Reviewing an antibody Fv against UPF0303 protein CO731_02042

The target is UPF0303 protein CO731_02042, which may be shown here as a single domain: MAAAEDLDKIAEQEDRLVFERFDEAVAFDIGAAIRARGLSENFPIIVYIRLWDRALFYCALPGSTVNNTEWARRKINVVRTFHRSSYRMVLQKSRTDRTFPVGDALPIDDYVLAGGGFPIRVKGVGVVGAIAVSGLPERQDHEVVVAALCAHLGIPGDELALPPVSSS
The starting antibody, VH then VL, each chain numbered sequentially as shown: VH: QVQLVQSGAEVKKPGSSVKVSCKASGYIFTFFDMNWVRQAPGQGLEWMGEIDPESGSTYYNEKFKAKATITADKSTSTAYMELSSLRSEDTAVYYCARSQGEMRFVLDYWGQGTTVTVSS VL: DIQMTQSPSSLSASVGDRVTITCRASQDILAALNWYQQKPGKAPKLLIYYTNFLQSGVPSRFSGSGSGTDFTFTISSLQPEDIATYFCQQGYEKPWTFGGGTKVEIK

The predicted pose of the binder on its target:
Amino acid sequence: MAAAEDLDKIAEQEDRLVFERFDEAVAFDIGAAIRARGLSENFPIIVYIRLWDRALFYCALPGSTVNNTEWARRKINVVRTFHRSSYRMVLQKSRTDRTFPVGDALPIDDYVLAGGGFPIRVKGVGVVGAIAVSGLPERQDHEVVVAALCAHLGIPGDELALPPVSSS
Amino acid sequence: QVQLVQSGAEVKKPGSSVKVSCKASGYIFTFFDMNWVRQAPGQGLEWMGEIDPESGSTYYNEKFKAKATITADKSTSTAYMELSSLRSEDTAVYYCARSQGEMRFVLDYWGQGTTVTVSS
Amino acid sequence: DIQMTQSPSSLSASVGDRVTITCRASQDILAALNWYQQKPGKAPKLLIYYTNFLQSGVPSRFSGSGSGTDFTFTISSLQPEDIATYFCQQGYEKPWTFGGGTKVEIK
């Protein structure tokens, strides 16, 4: 596992994937792009995009279940609390039971350590919402989101993609 | 670290019943489905069914629907499987196995197995 | 139910050999295919999930590939501790079903 290299790249992703504006139209465009890719590549995912006060986009693709919706909700709560991607929190906390330590005093049913949630950051404002994908291996859930953000913002995806995972 | 610890081996007579337990630790029990898998002597693996410990909802492989009853006690983080009307062909090792959270068909951690022997 | 056909049912190979096991599904299962190792007297152990993702702690000599109906499991350099029976399992449609297993032995 190349956690240190992933953490460095995720920090760069979060610093660079910043919007000038974020509204209903942007959320739909990003959500629709992920849906189109998921249909083309047969991803059994859900996509959930929201501001802190309301949902902006939700879709479920074939093969997804209510479990994916519940995990996406929990990933979004992680982003809301920490203003970091949920995969960054997984790597920093390094816990296989998928829970935050008791000392964090977080409601246990509302949070999960699982990749695939990413902050919606607006320049000059901060983190105003989150986007989550659930239904793939967690590193891949994270990368689906990042790739869609890169495409929307005109950033070459290979500049921000996580480094290749060594199989050795 | 995730652990699933099953109850000990059982020797039973035909017609009786047995209840196998699977104690989970190292994770939030209600986040993950629990599965039961059977392996008869010298045979392959057969999925028997699953339970969502949060709701108690179950899904059974039709082959085992009349034989097995799967339950869970979330207060003790323990799953159970009861086998009724035991016959010699029910002699097998029975495993509990946890589903991975987002990919429920992935059985990522397994108990050590419980041997049930049915003989007269 | 989706039938999983594994081949060969057994094989013998030398330490260091490349070992390949195949698994065929009776219908398209997309990428929903896992591989398990079972040593004698032990519980199965997850090695590979979703066709080609390595479970944590699994040595990199194990790999998987394929899609749709045809899947392959490979041990790049067989080690003595790899003596086991290997099972594929589909996760596309309940009931989850397993292949018949492949027993791997050292010559």
Every structure and every outcome below is computed by a model, and none has been tested in the lab.

The first candidate carries one edit, VH E102D, in CDR-H3. E102 forms a salt bridge with target K75, hydrogen-bonds to S134, packs against W71 and S134, and makes a backbone hydrogen bond to N68. It also sits near D141, a like charge. Basically, E102D is predicted to push binding sharply downward, so the starting antibody remains the best design so far. The model cannot place D102 reliably. Aspartate keeps the charge but is shorter, so it may reach this cluster less well.

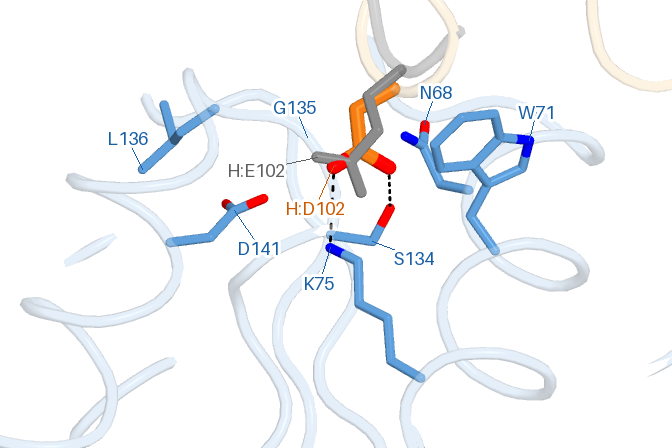
VH E102D near target N68, W71, K75, S134 and D141, with the old side chain gray, the new one orange and the target's residues blue. These views use one predicted model apiece and draw its polar contacts as dashes; only those that persist from model to model count as bonds in the text.

The next candidate pairs VH I28T with VH E102D. I28, in CDR-H1, packs against target T99 and I108; E102 has the contacts just described. The pair likely disfavors complex formation, and by a wide margin in the prediction, so neither edit is kept. No trustworthy position emerges for either new residue. Threonine is less greasy than isoleucine beside I108, but E102D alone is already predicted to be costly, so the share owed to I28T is unknown.

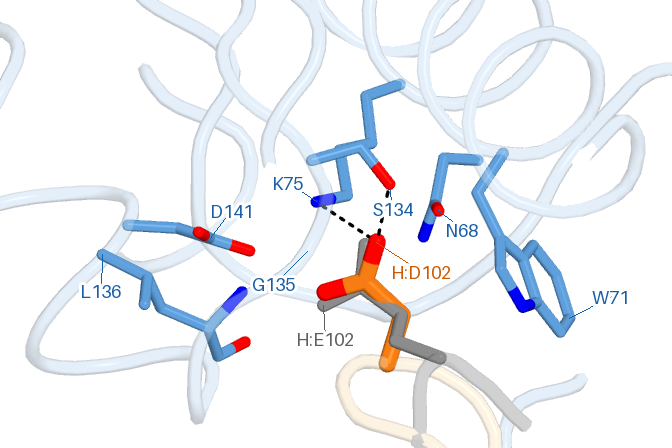
VH E102D, from the candidate that also carries I28T, near target N68, W71, K75, S134 and D141.

Four VH edits come together next: Y27F in CDR-H1, and G101E, E102D and R104V in CDR-H3. Y27 packs against target D97, G101 gives N67 a backbone hydrogen bond, R104 packs against N67, and E102 holds its cluster around K75. Adding these four to the binder should make binding much weaker, according to the model, and the best design so far stands. The new contacts cannot be read with any confidence. One plausible strain is G101E, which puts a large charged side chain where glycine has none, but the four effects cannot be separated.

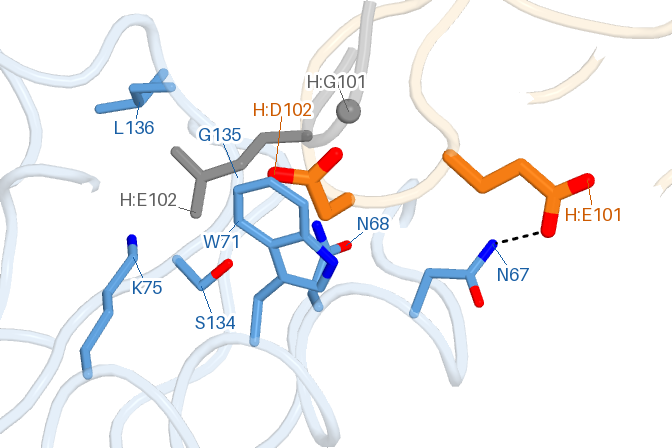
VH G101E and E102D near target N67, N68, W71, K75 and S134.

Attention moves to VL with Y49L and F53M. Y49 is a framework residue that packs against target P137; F53, in CDR-L2, packs against P137 and Q140. Under Y49L and F53M, predicted affinity for the target drops steeply, and both edits are dropped. The model settles on no dependable arrangement. Both edits swap a flat aromatic ring for a flexible aliphatic chain, which may suit the proline surface less well.

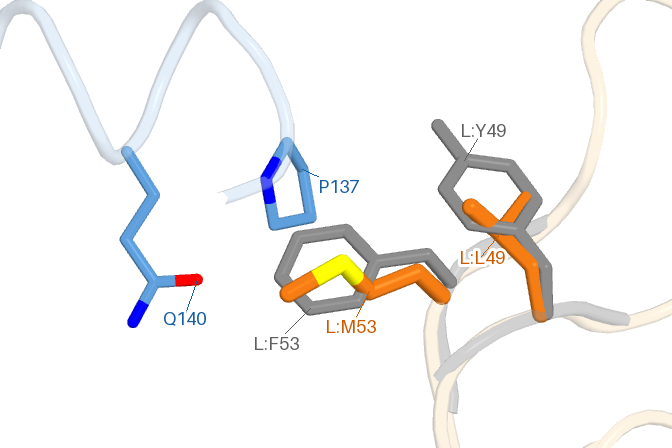
VL Y49L and F53M near target P137 and Q140, with the variant laid onto the earlier design's pose.

The next candidate combines VH G26S and R104S with VL Y49K and Y50P. G26, in CDR-H1, only grazes target D97, and R104 packs against N67. Y49 rests on P137, while Y50, in CDR-L2, packs against L136 and P137. Entry note: this four-edit variant is predicted to bind the target far less tightly than the running best, which is retained. Its contacts remain unresolved. A likely contributor is the loss of two aromatic rings from the L136 and P137 patch, one of them to a charged lysine, though no single edit can be blamed.

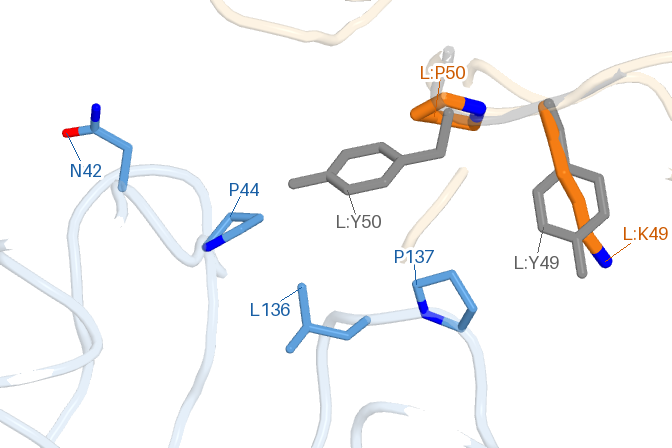
VL Y49K and Y50P near target N42, P44, L136 and P137, with the variant laid onto the earlier design's pose.

Two CDR-H3 edits follow, VH G101F and R104D. G101 supplies the backbone hydrogen bond to target N67, and R104 packs against that same asparagine. Basically, G101F with R104D is predicted to push binding far downward, and the design is not carried forward. Where the new side chains would settle is unclear. Phenylalanine adds bulk at a glycine position and aspartate reverses the charge at 104; either could hurt, and the pair does not say which.

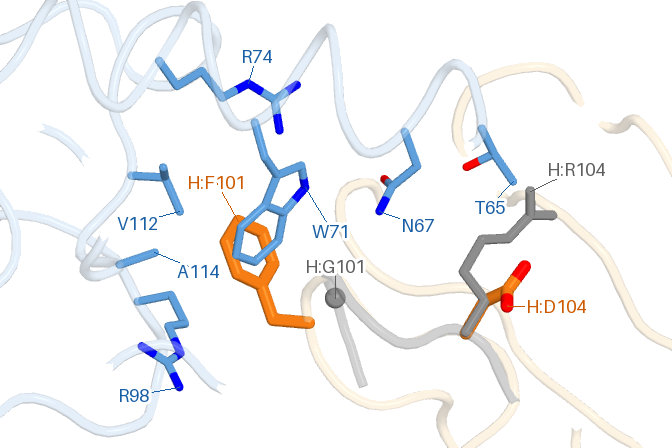
VH G101F and R104D near target T65, N67, W71 and R74, with the variant laid onto the earlier design's pose.

Another candidate joins VH G26R, G101L and E102I with VL Y50H. G26 barely meets target D97, G101 bonds to N67 through its backbone, E102 pairs with K75, and Y50 covers L136 and P137. The combination likely disfavors complex formation, with a large predicted loss, and the best design so far is unchanged. The model gives no firm contacts. Isoleucine cannot form the salt bridge with K75, which is a reasonable suspect among four simultaneous edits.

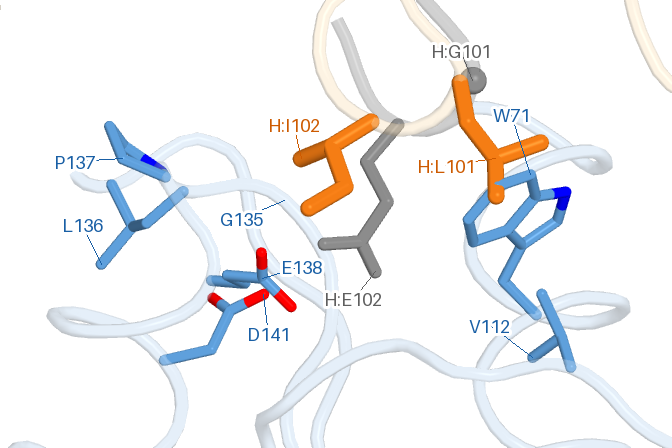
VH G101L and E102I near target W71, L136, P137 and D141, with the variant laid onto the earlier design's pose.

Two CDR-H1 edits come next, VH Y27V and F31E. Y27 packs against target D97, and F31 packs against R74, D109 and V112. Adding Y27V and F31E to the binder should make binding no different, on the model's reckoning, and neither is adopted. V27 has no lasting contact with the target, E31 gains a salt bridge with R74, and the neighboring F32 loses its packing on W71. The new charge pair may offset the lost packing.

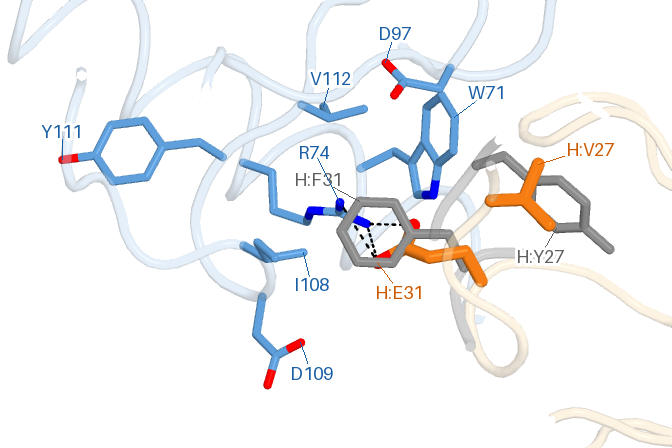
VH Y27V and F31E near target W71, R74, D97, D109 and V112.

The next candidate has a single edit, VH R104S, again in CDR-H3, where R104 packs against target N67. Under R104S, predicted affinity for the target goes up, so the edit is kept and this becomes the best design so far. S104 itself only brushes T65. Around it, F31 gains a backbone hydrogen bond to W71 and D33 a hydrogen bond to N67, while G101 loses its backbone bond to N67 and E102 its packing on S134. The smaller side chain may let its neighbors settle closer to N67 and W71.

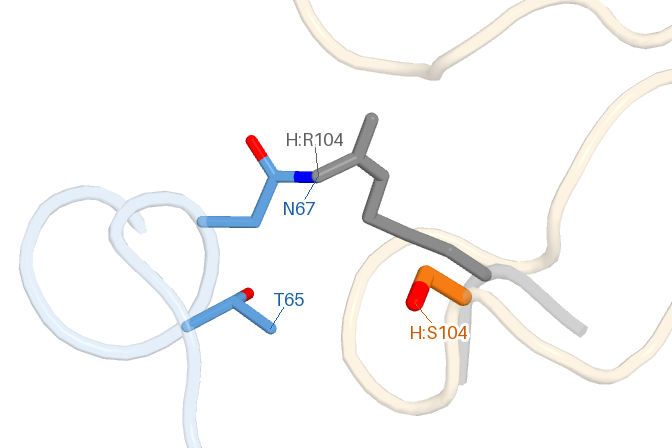
VH R104S near target T65 and N67.

On that design, the next candidate makes two VL edits, Y49F and F53Y. Both original residues pack against target P137. Entry note: the Y49F and F53Y variant is predicted to bind the target more tightly than the running best, and both edits are carried forward. F49 and Y53 each keep the packing on P137, and Y53 adds a hydrogen bond to Q140. That polar contact at no cost in aromatic packing may explain the gain, though the two edits are not tested apart.

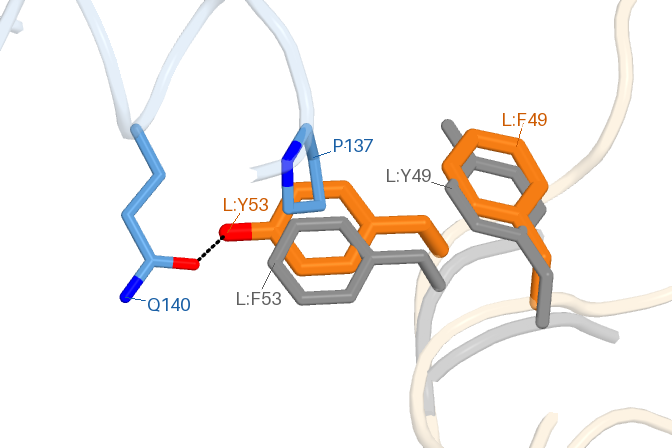
VL Y49F and F53Y near target P137 and Q140.

VH E102D now returns alone in this new setting. E102 still pairs with target K75, bonds to N68 through its backbone and to S134, and packs on W71. Basically, E102D is again predicted to push binding sharply downward, and E102 stays. This time the contacts are visible: D102 keeps the salt bridge and both hydrogen bonds but loses W71. F31 and G101 gain backbone bonds to N67, and L30 in VL packs on E41, yet VL gives up F49 on P137, Y50 on L136 and the Y53 bond to Q140. The shorter acid may shift the balance between the chains.

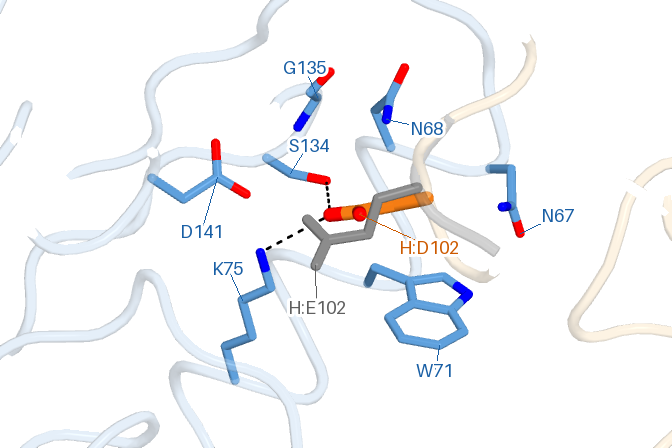
VH E102D near target N67, N68, W71, K75, S134 and D141.

The next candidate makes four edits: VH F31Y, D33E and G101T, and VL L30H. F31 packs against target W71, R74, D109 and V112 and has a backbone bond to W71. D33, in CDR-H1, hydrogen-bonds to N67, G101 only skims N67 and W71, and L30, in CDR-L1, packs on N42. The set likely disfavors complex formation, with a severe predicted loss, and none of it is kept. The model cannot fix the new side chains in place. All three VH edits enlarge residues close to N67, so crowding is possible, but the contacts do not settle it.

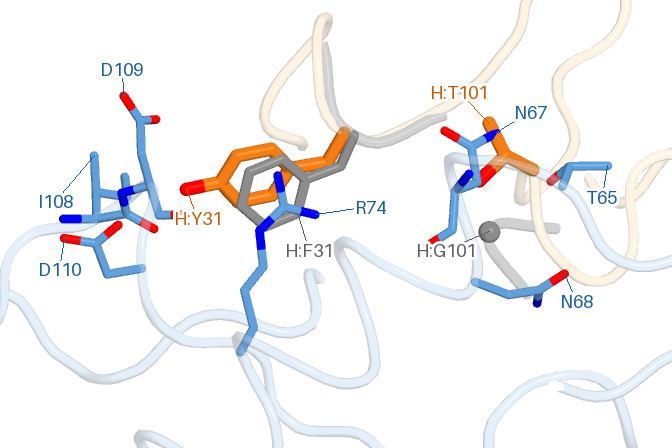
VH F31Y and G101T near target T65, N67, N68, R74 and D109, with the variant laid onto the earlier design's pose.

Two CDR-H1 edits follow, VH I28K and D33E. I28 packs on target T99 and I108, and D33 hydrogen-bonds to N67. Adding I28K and D33E to the binder should make binding much weaker, the model suggests, so the best design so far holds. The whole binder sits differently: K28 forms a salt bridge with E41, and E33 finds no stable partner. A charged lysine is a poor match for the greasy I108, which may favor the shift.

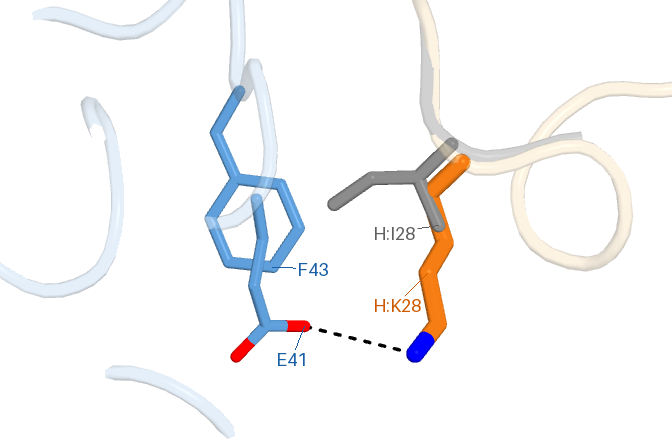
VH I28K near target E41 and F43, with the old binder laid onto the new pose.

The next candidate combines VH D33N, E102D and M103A with VL L30N. D33 hydrogen-bonds to target N67, E102 anchors on K75, M103, in CDR-H3, packs on L136 and P137, and L30 packs on N42. Under these four edits, predicted affinity for the target goes up, and all four are carried forward. N33 merely grazes T65 and N67. D102 keeps the salt bridge, both hydrogen bonds and W71, and regains S134. A103 still covers L136 and P137, and N30 hydrogen-bonds to E41, including its backbone. F31 gains a backbone bond to N67 but loses V112, F32 reaches R98, and F105 reaches P137. The smaller A103 may give D102 and F105 room, though the edits are not separated.

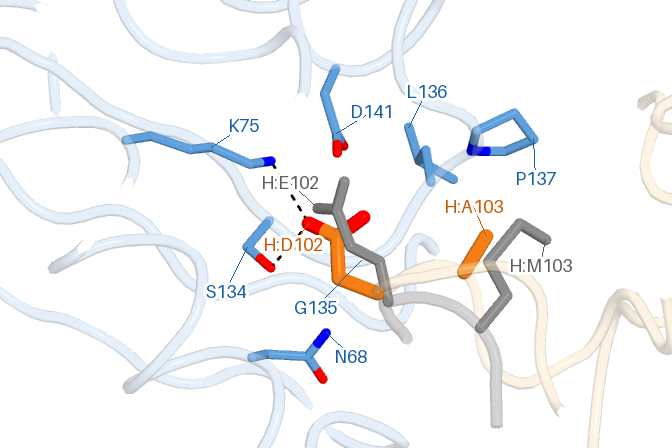
VH E102D and M103A near target K75, S134, L136, P137 and D141.

This last design is the best overall, predicted to bind far better than the starting antibody: VH: QVQLVQSGAEVKKPGSSVKVSCKASGYIFTFFNMNWVRQAPGQGLEWMGEIDPESGSTYYNEKFKAKATITADKSTSTAYMELSSLRSEDTAVYYCARSQGDASFVLDYWGQGTTVTVSS VL: DIQMTQSPSSLSASVGDRVTITCRASQDINAALNWYQQKPGKAPKLLIFYTNYLQSGVPSRFSGSGSGTDFTFTISSLQPEDIATYFCQQGYEKPWTFGGGTKVEIK

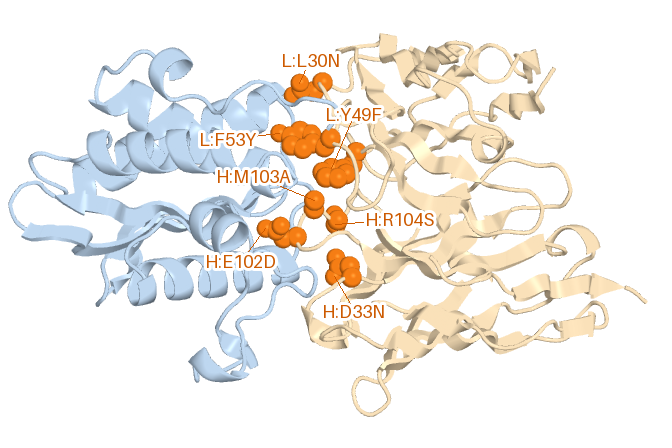
The whole final complex, with the target pale blue, the binder pale orange and the side chains that differ from the start as orange spheres.

What the predictions favor is a binder with three linked areas. At VH 102 they favor an acid that meets K75, S134, N68 and W71. Aspartate fails alone in two backgrounds and succeeds only alongside D33N, M103A and L30N, so it is best not treated as a free swap for glutamate. VH 101 is best left as glycine, since E, F, L and T all appear only in failing groups. At VH 104, serine helps on its own, while valine and aspartate appear only in failing groups.

Around P137, the predictions favor aromatic rings at VL 49, 50 and 53, with tyrosine at 53 also able to bond to Q140. Aliphatic, charged or proline replacements there occur only in losing combinations. VH 103 can be as small as alanine and still cover L136 and P137, at least in the final combination.

In CDR-H1, isoleucine at VH 28 suits T99 and I108, and the phenylalanines at 31 and 32 cover W71 and its neighbors. F31E in a pair is merely neutral. Glutamate at VH 33 appears in two failing groups and is best avoided, while asparagine is accepted in the final design. At VL 30, a small polar asparagine can bond to E41. Most of these lessons come from edits made together, so single edits at these positions would be the clearest next check.